# Side-chain substitutions in a minibinder against a plant glutathione S-transferase

The site on this glutathione S-transferase from Malpighiales poses a mixed chemical problem. Its helices and loops present aliphatic and aromatic surface interspersed with charged side chains and exposed backbone. A binder, here an 89-residue minibinder, has to cover the nonpolar parts without stranding polar groups away from water. All structures and binding changes described here come from computer prediction, with no laboratory measurement.

Target sequence: MAGDQVTLLDLWASPFGMRVRIALAEKGVKYEYSEQDLWNKGALLLQMNPVHKKIPVLVDDGKPVCESLIIVQYIDEVWKDKAPLLSSDPCERAQSRFWADFVDKKLYEIGKKIYTTEGDDQEAAKKDFIGSLQV

Starting binder: PPRFFRRARRAYEKLYRYFVLGDEDVADDVKALLSDDEIREASRAIRSIQNNPFLSPIDKKMLIFSLYLIVFLDPDDAEDFYFAFFYSN

This is the structural model for those sequences.
């Protein structure tokens, strides 16, 4: 049964994990939090997300849901009694999903740049990230 | 290593309390982590995110969280940023 046993496989510092934690909190969903070691991934994470081997993963009654934006939409569909996380208007909903995808791509980009640069180049990457979020 | 993220978590909790919750009890701790220029930049960046009409409320909070981890944490945490941002989705 959807919602019977909910576990979040996560990493506290992950912004994508934070997206799911906020969604669960907004819906008042009780869940077990399971901090993952991405440097030494455990058997459960590899079982629940064998394709990408990434967090977050929402395990709902033993069934995995992967990718944070997909998980948010799943939460919205399962727990309908609380205020929607995404608009019901098709155009507004599509615009929100477009901008969520844009955000995801910028976060991937900055995570990689911080790791592969240093000094002035790293500081420039941080400024570019901040600038890319302004409308 | 997970203990490195414990350091980042404690810094994030103080930054979140200060910038999002307005908790002045952590102000000295935040000022010890950031220069006056960084505090001023953080406030401007957060205002820009909050005023963006295209972002969902969840994604605004997510970006503010990301801003804290990217801009205001120790550069020596680069590998942890990589794992937190690149190996998650």
């Amino acid at each position: 049964m959807a919602g019977d046993q909910v576990t979040l496989l996560d990493l506290w510092a992950s912004p994508f994990g934070m997206r799911v934690r906020i969604a669960l909190a907004e819906k008042g969903v009780k869940y077990e939090y399971s901090e993952q070691d991405l440097w030494n991934k455990g058997a459960l994470l590899l079982q629940m997300n064998p394709v990408h081997k990434k967090i977050p993963v929402l395990v709902d009654d033993g069934k995995p849901v992967c990718e944070s934006l997909i998980i948010v939409q799943y939460i919205d569909e399962v727990w309908k009694d609380k205020a929607p996380l995404l608009s019901s208007d098709p155009c507004e909903r599509a615009q929100s999903r477009f901008w969520a995808d844009f955000v995801d791509k910028k976060l991937y980009e900055i995570g990689k740049k911080i790791y592969t640069t240093e000094g002035d180049d790293q500081e420039a990457a941080k400024k570019d990230f901040i600038g890319s979020l302004q409308v | 290593p997970p203990r490195f993220f414990r350091r980042a978590r404690r810094a994030y909790e103080k930054l979140y309390r200060y910038f999002v919750l307005g908790d002045e009890d952590v102000a000295d701790d935040v000022k010890a982590l950031l220069s006056d220029d960084e505090i001023r930049e953080a406030s401007r960046a957060i205002r820009s995110i909050q005023n963006n009409p295209f972002l969902s409320p969840i994604d605004k909070k997510m970006l503010i969280f990301s801003l804290y981890l990217i801009v205001f944490l120790d550069p020596d945490d680069a590998e942890d940023f990589y794992f937190a941002f690149f190996y998650s989705n």

Substitutions are always in the binder, and each variant is compared with the baseline, the best design up to that point.

## K to Y at position 61, Y to L at 82, Y to D at 87 and S to I at 88

Binder K61 forms a salt bridge with target E26, Y82 lies against target K112 and Y115, Y87 makes only marginal contact, and S88 hydrogen-bonds to target S14. The combination gives a predicted loss of binding. D87 pairs with target K41, but the E26 and S14 interactions disappear as I88 shifts to target Y115. These polar losses may contribute, though none is isolated.

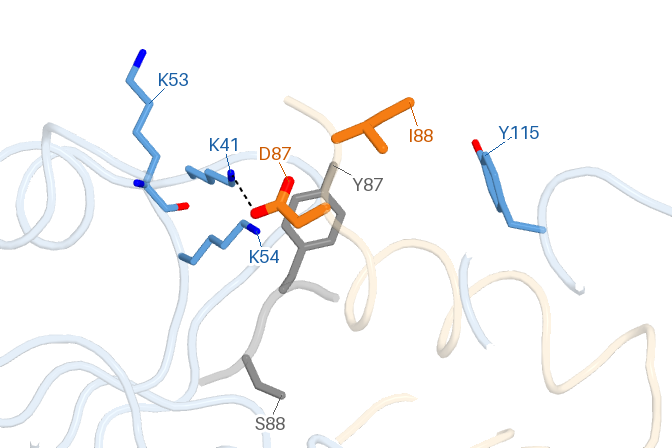
S to I at position 88 and Y to D at 87 near target K41, K53, K54 and Y115, with the old binder overlaid on the new pose (old side chains gray, new orange, target blue). In every panel, a dashed line is a polar contact in that particular model; some don't hold up in repeat predictions, and the text doesn't count them.

## S to T at position 66

Binder S66 only grazes target P15 and L107. Threonine is predicted to improve binding and enters the baseline. It rests against target L107 and F129, so its extra methyl group probably fills nonpolar space that serine leaves open.

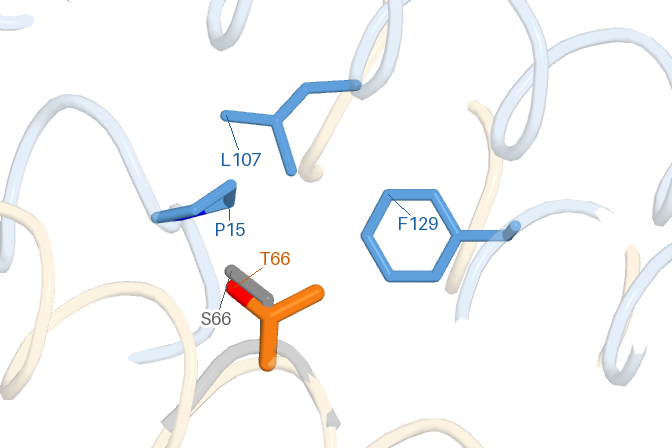
S to T at position 66, with target P15, L107 and F129.

## E to Q at position 41

Binder E41 has no persistent contact with the target. Removing its charge is disfavored by the calculation. Q41 makes no lasting contact either, and although some contacts shift elsewhere, they offer no clear explanation.

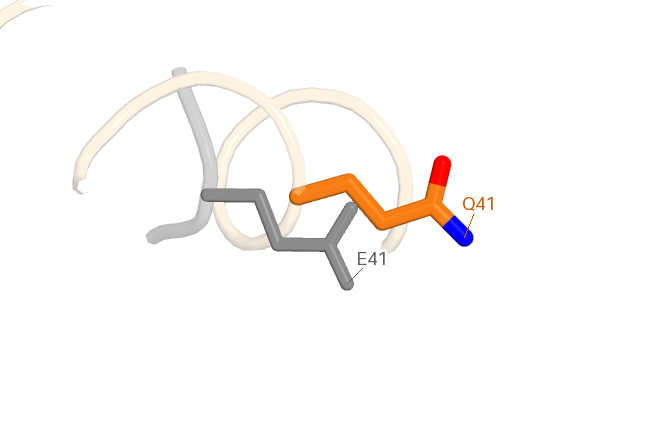
E to Q at position 41, with no target residue near enough to draw.

## S to L at position 88

Binder S88 hydrogen-bonds to target S14, sits against F16 and I55, and makes a backbone hydrogen bond with Y108. The leucine variant is expected to be a weaker binder. L88 touches target L38 instead and keeps none of these interactions, suggesting that this spot suits a small hydroxyl-bearing side chain.

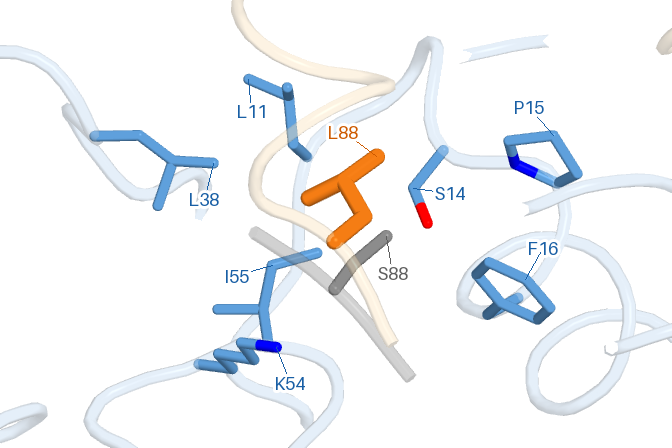
S to L at position 88, with target S14, F16, L38 and I55.

## F to I at position 5, F to M at 65, A to M at 84 and F to Q at 86

Binder F5 covers target L11, A13 and W39, while F65 covers W12, A13, P15 and M18. Binder A84 touches target A13, and F86 makes a backbone hydrogen bond with K54. The set yields a predicted gain, and all four substitutions are carried forward.

M84 spans target L11, A13 and S14, whereas I5, M65 and Q86 each make fewer contacts than before. Flexible methionine may fill the space around target A13 better than alanine, but credit cannot be divided among the four.

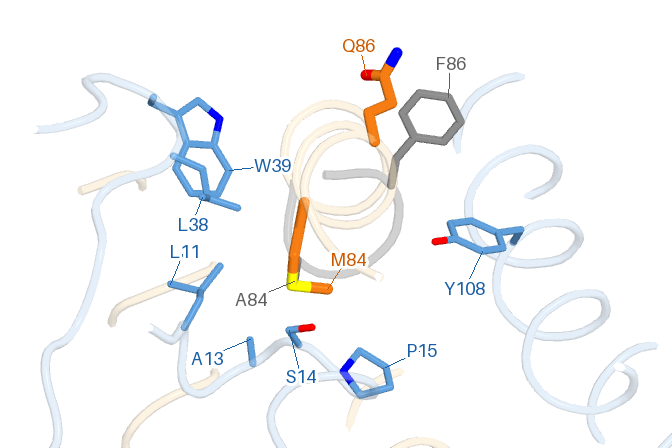
A to M at position 84 and F to Q at 86, with target L11, A13, S14 and P15.

## P to I at position 2 and I to V at 5

Binder P2 touches target W39, and I5 touches L11 and W39. Predicted binding is essentially unchanged, so the baseline stands. I2 loses contact and V5 retains only W39, but binder P1 now meets that tryptophan, perhaps compensating.

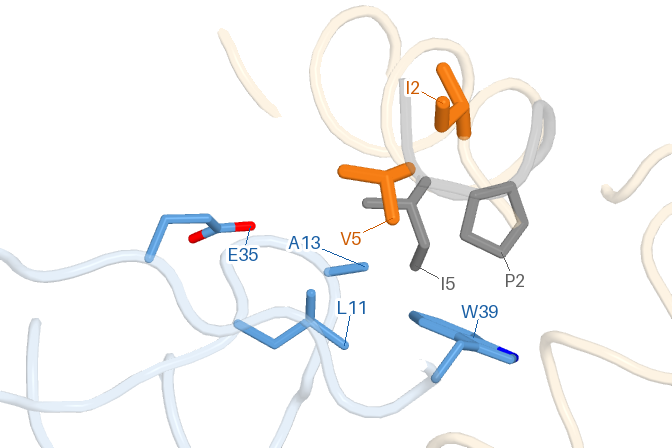
P to I at position 2 and I to V at 5, with target L11, A13 and W39.

## Y to W at position 87

Binder Y87 lies along target L38 and K41 and shares a backbone-to-backbone hydrogen bond with I55. The calculation is indifferent to tryptophan, which is not adopted. W87 preserves these contacts and adds target K53, so the extra ring surface apparently offers little.

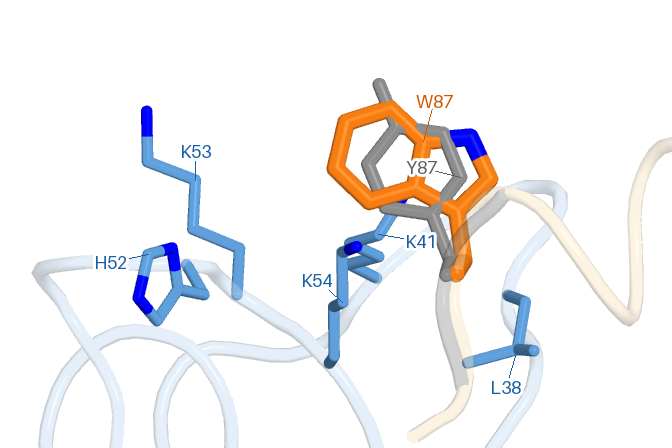
Y to W at position 87, with target L38, K41 and K53.

## E to M at position 41, P to N at 75, E to I at 79 and D to M at 80

Binder E41 and P75 skim target K127 and Q122, respectively. Binder E79 rests on target Y115, and D80 hydrogen-bonds to W39. These substitutions are predicted to impair binding. M41, I79 and M80 find nonpolar contacts with target I130, W39 and A13, respectively, but the W39 hydrogen bond is lost. That loss, or the removal of three negative charges, may outweigh the new packing.

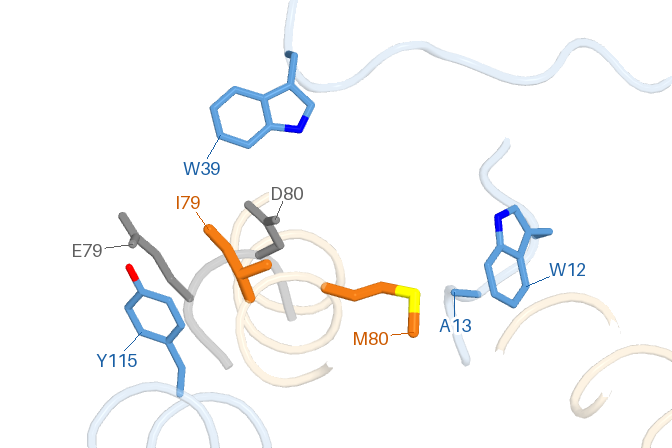
E to I at position 79 and D to M at 80, with target A13, W39 and Y115.

## I to V at position 5

Binder I5 contacts target L11 and W39. Valine alone leaves predicted binding about level and is not retained. V5 reaches both residues, so isoleucine's additional carbon seems dispensable.

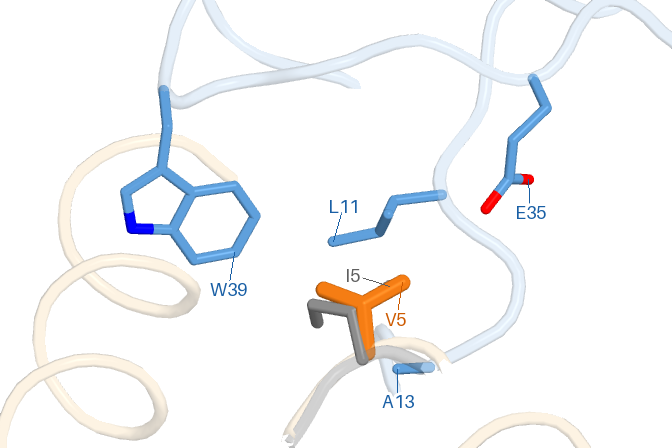
I to V at position 5, with target L11 and W39.

## I to V at position 49

Binder I49 sits against target L133. The variant is expected to bind about as well as the baseline, which stays in place. V49 keeps the contact, suggesting that either branched side chain suffices.

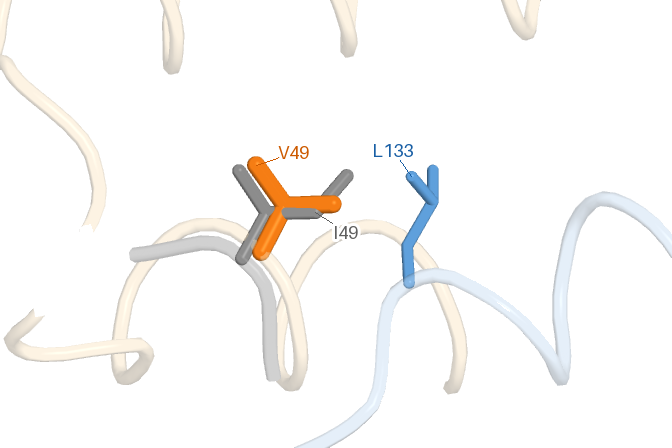
I to V at position 49, with target L133.

## N to Q at position 89

Binder N89 contacts target K54 and E67 and makes backbone hydrogen bonds with I55 and S68. There is no appreciable predicted change, and asparagine stays. Q89 reproduces these interactions, probably because the hydrogen bonds depend little on side-chain length.

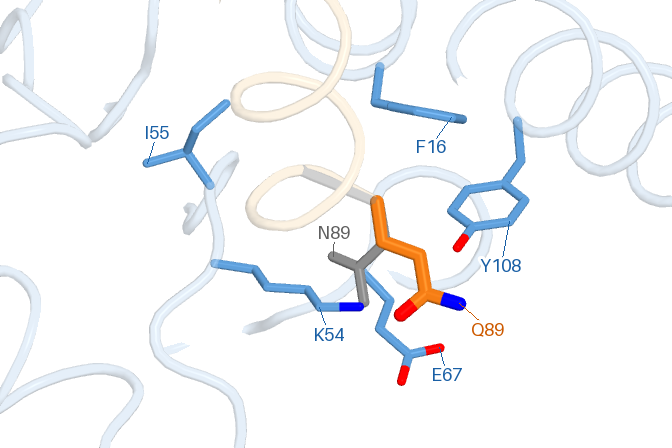
N to Q at position 89, with target K54, I55 and E67.

## E to R at position 41, Q to E at 86, S to M at 88 and N to E at 89

Binder E41 and Q86 lie at the fringes of target K127 and K54, respectively. Binder S88 hydrogen-bonds to target S14, and N89 adjoins E67. The calculation disfavors this variant. E89 gains hydrogen bonds to target N49 and H52 but puts a negative charge beside E67, while M88 forfeits the S14 hydrogen bond. Either could contribute, and the latter echoes the leucine result.

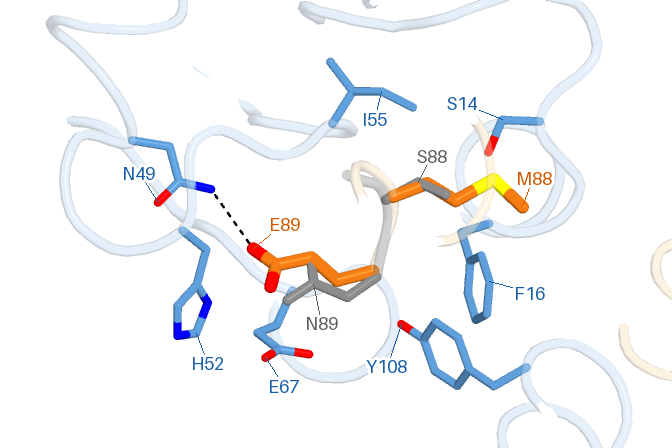
S to M at position 88 and N to E at 89, with target S14, N49, H52 and E67.

## I to Y at position 5, S to N at 48, F to W at 81 and Y to F at 82

Binder I5 touches target L11 and W39, and S48 touches Q134. Binder F81 and Y82 together cover target G111, K112, I114 and Y115. The outcome is neutral in the prediction, and the baseline is kept. Y5 disengages and W81 moves to target A13, while N48 keeps Q134 and F82 keeps K112 and Y115. New contacts from binder R3 and F4 may offset the losses.

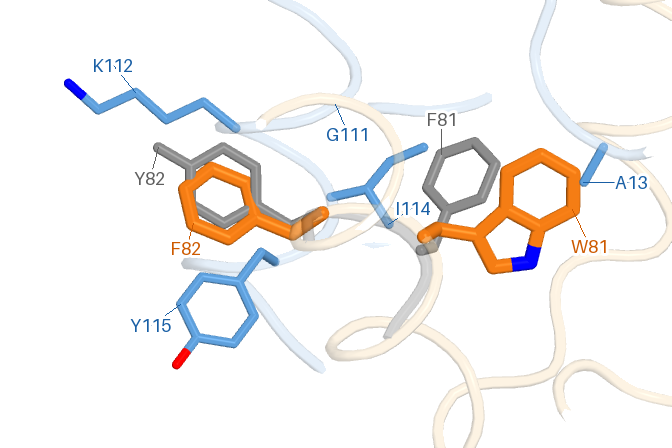
F to W at position 81 and Y to F at 82, with target A13, K112, I114 and Y115.

## K to E at position 61 and Y to N at 87

Binder K61 touches target I22 and pairs with E26, while Y87 lies against target L38 and K41. The double variant is expected to be a stronger binder and becomes the baseline. N87 hydrogen-bonds to target K41 and preserves the L38 contact and the backbone bond to I55. E61 keeps I22 but gives up the salt bridge, which therefore appears nonessential. The amide-to-lysine bond is a plausible source of the gain, although neither substitution is tested alone.

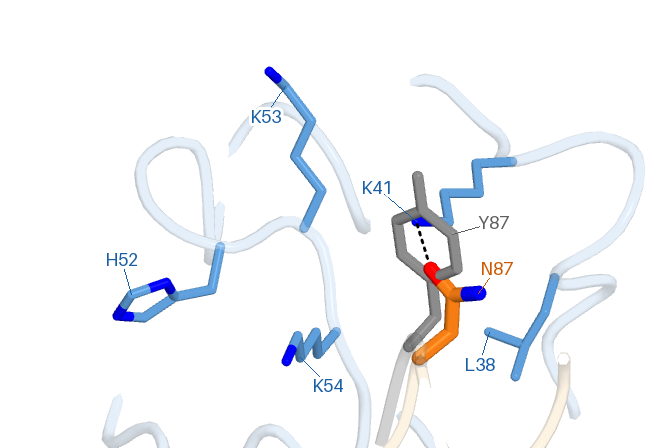
Y to N at position 87, with target L38 and K41.

## I to T at position 58, M to D at 62, D to S at 80 and F to W at 83

Binder I58 covers target R19, I22 and A23, and M62 covers P15, F16, R19 and V103. Binder D80 hydrogen-bonds to target W39, and F83 lies against L38 and W39. The result is a large predicted loss.

T58 retains only target R19, D62 loses F16 and V103, and S80 drops the W39 hydrogen bond. New bonds from D62 to target R19 and from W83 to the L38 backbone do not compensate. Putting polar groups, especially a carboxylate, into a hydrophobic patch is the likely cost, though the substitutions are not separated.

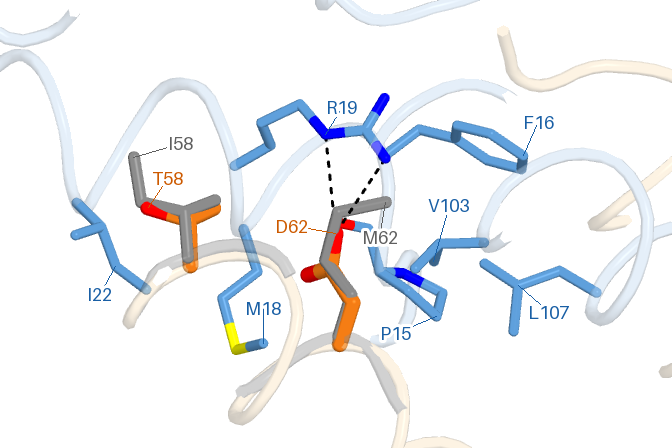
I to T at position 58 and M to D at 62, with target P15, F16, R19, I22 and V103.

## I to F at position 58 and Y to K at 82

Binder I58 fits against target R19, I22 and A23, and Y82 against G111, K112 and Y115. The pair is predicted to impair binding. F58 adds target L85, while K82 loses contact with K112. A bulky ring at 58 or a positive charge near that lysine could be responsible.

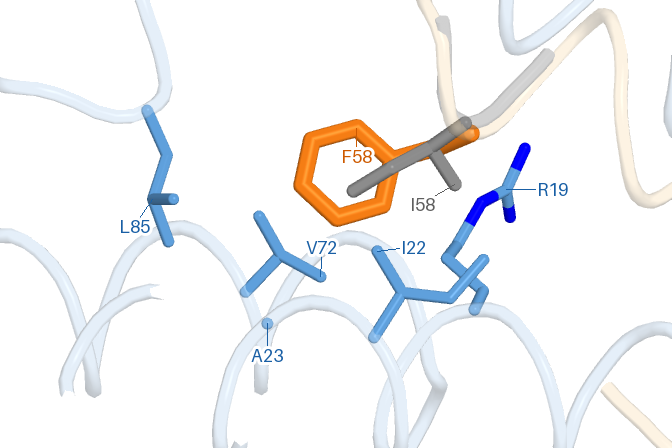
I to F at position 58, with target R19, I22, A23 and L85.

## L to F at position 63

Binder L63 contacts target V103 and L133. Phenylalanine brings a predicted loss. F63 also reaches target F102, K106, L107 and F129, but binder M65 and A78 lose contacts with target S14 and I114, respectively. The ring may be too large for the binder to seat as before.

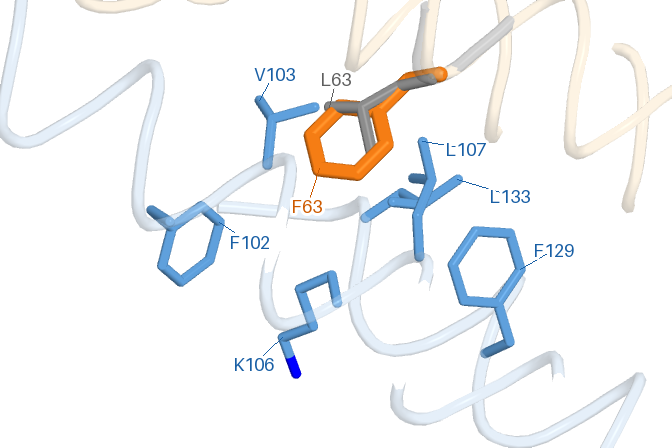
L to F at position 63, with target V103, L107, F129 and L133.

## The final design

The best design carries F to I at position 5, K to E at 61, F to M at 65, S to T at 66, A to M at 84, F to Q at 86 and Y to N at 87. It is predicted to bind far better than the starting design, and its interface is modelled with confidence.

Final binder: PPRFIRRARRAYEKLYRYFVLGDEDVADDVKALLSDDEIREASRAIRSIQNNPFLSPIDKEMLIMTLYLIVFLDPDDAEDFYFMFQNSN

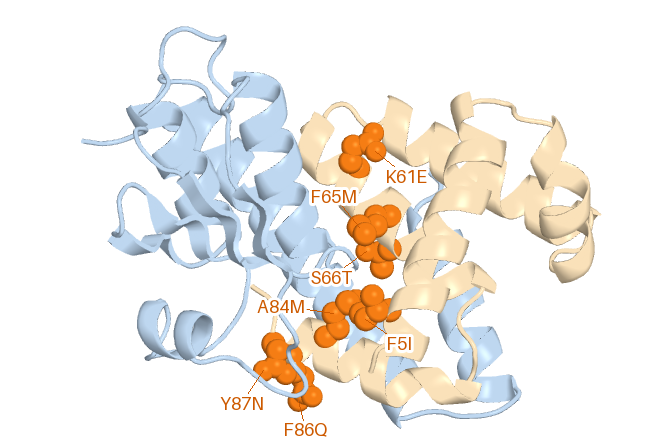
The final complex, with the target pale blue, the binder pale orange and side chains that differ from the start as orange spheres.

## What this target wants from a binder

The predictions favor medium-sized, largely nonpolar side chains along the binder's fourth helix. Binder I58, M62, L63, M65, T66 and I70 cover a surface that includes target P15, M18, I22, V103, L107 and F129. Threonine at 66 is the only gain traced to a single substitution. In the fifth helix, aromatics at 81, 82, 83 and 85 and methionine at 84 extend the packing.

Toward the binder's C terminus, the calculation favors designs with specific polar contacts: D80 with target W39, N87 with K41, S88 with S14, and the backbone of residue 89 with I55 and S68. Binder positions 5 and 49 tolerate valine, and 89 tolerates glutamine.

The clearest things to avoid are a large hydrophobic residue at 88, phenylalanine at 63 and, for unexplained reasons, glutamine in place of E41. Evidence from combined substitutions also argues against polar residues at 58 and 62 and against an acidic residue beside target E67. Additional contacts alone do not reliably improve predicted binding.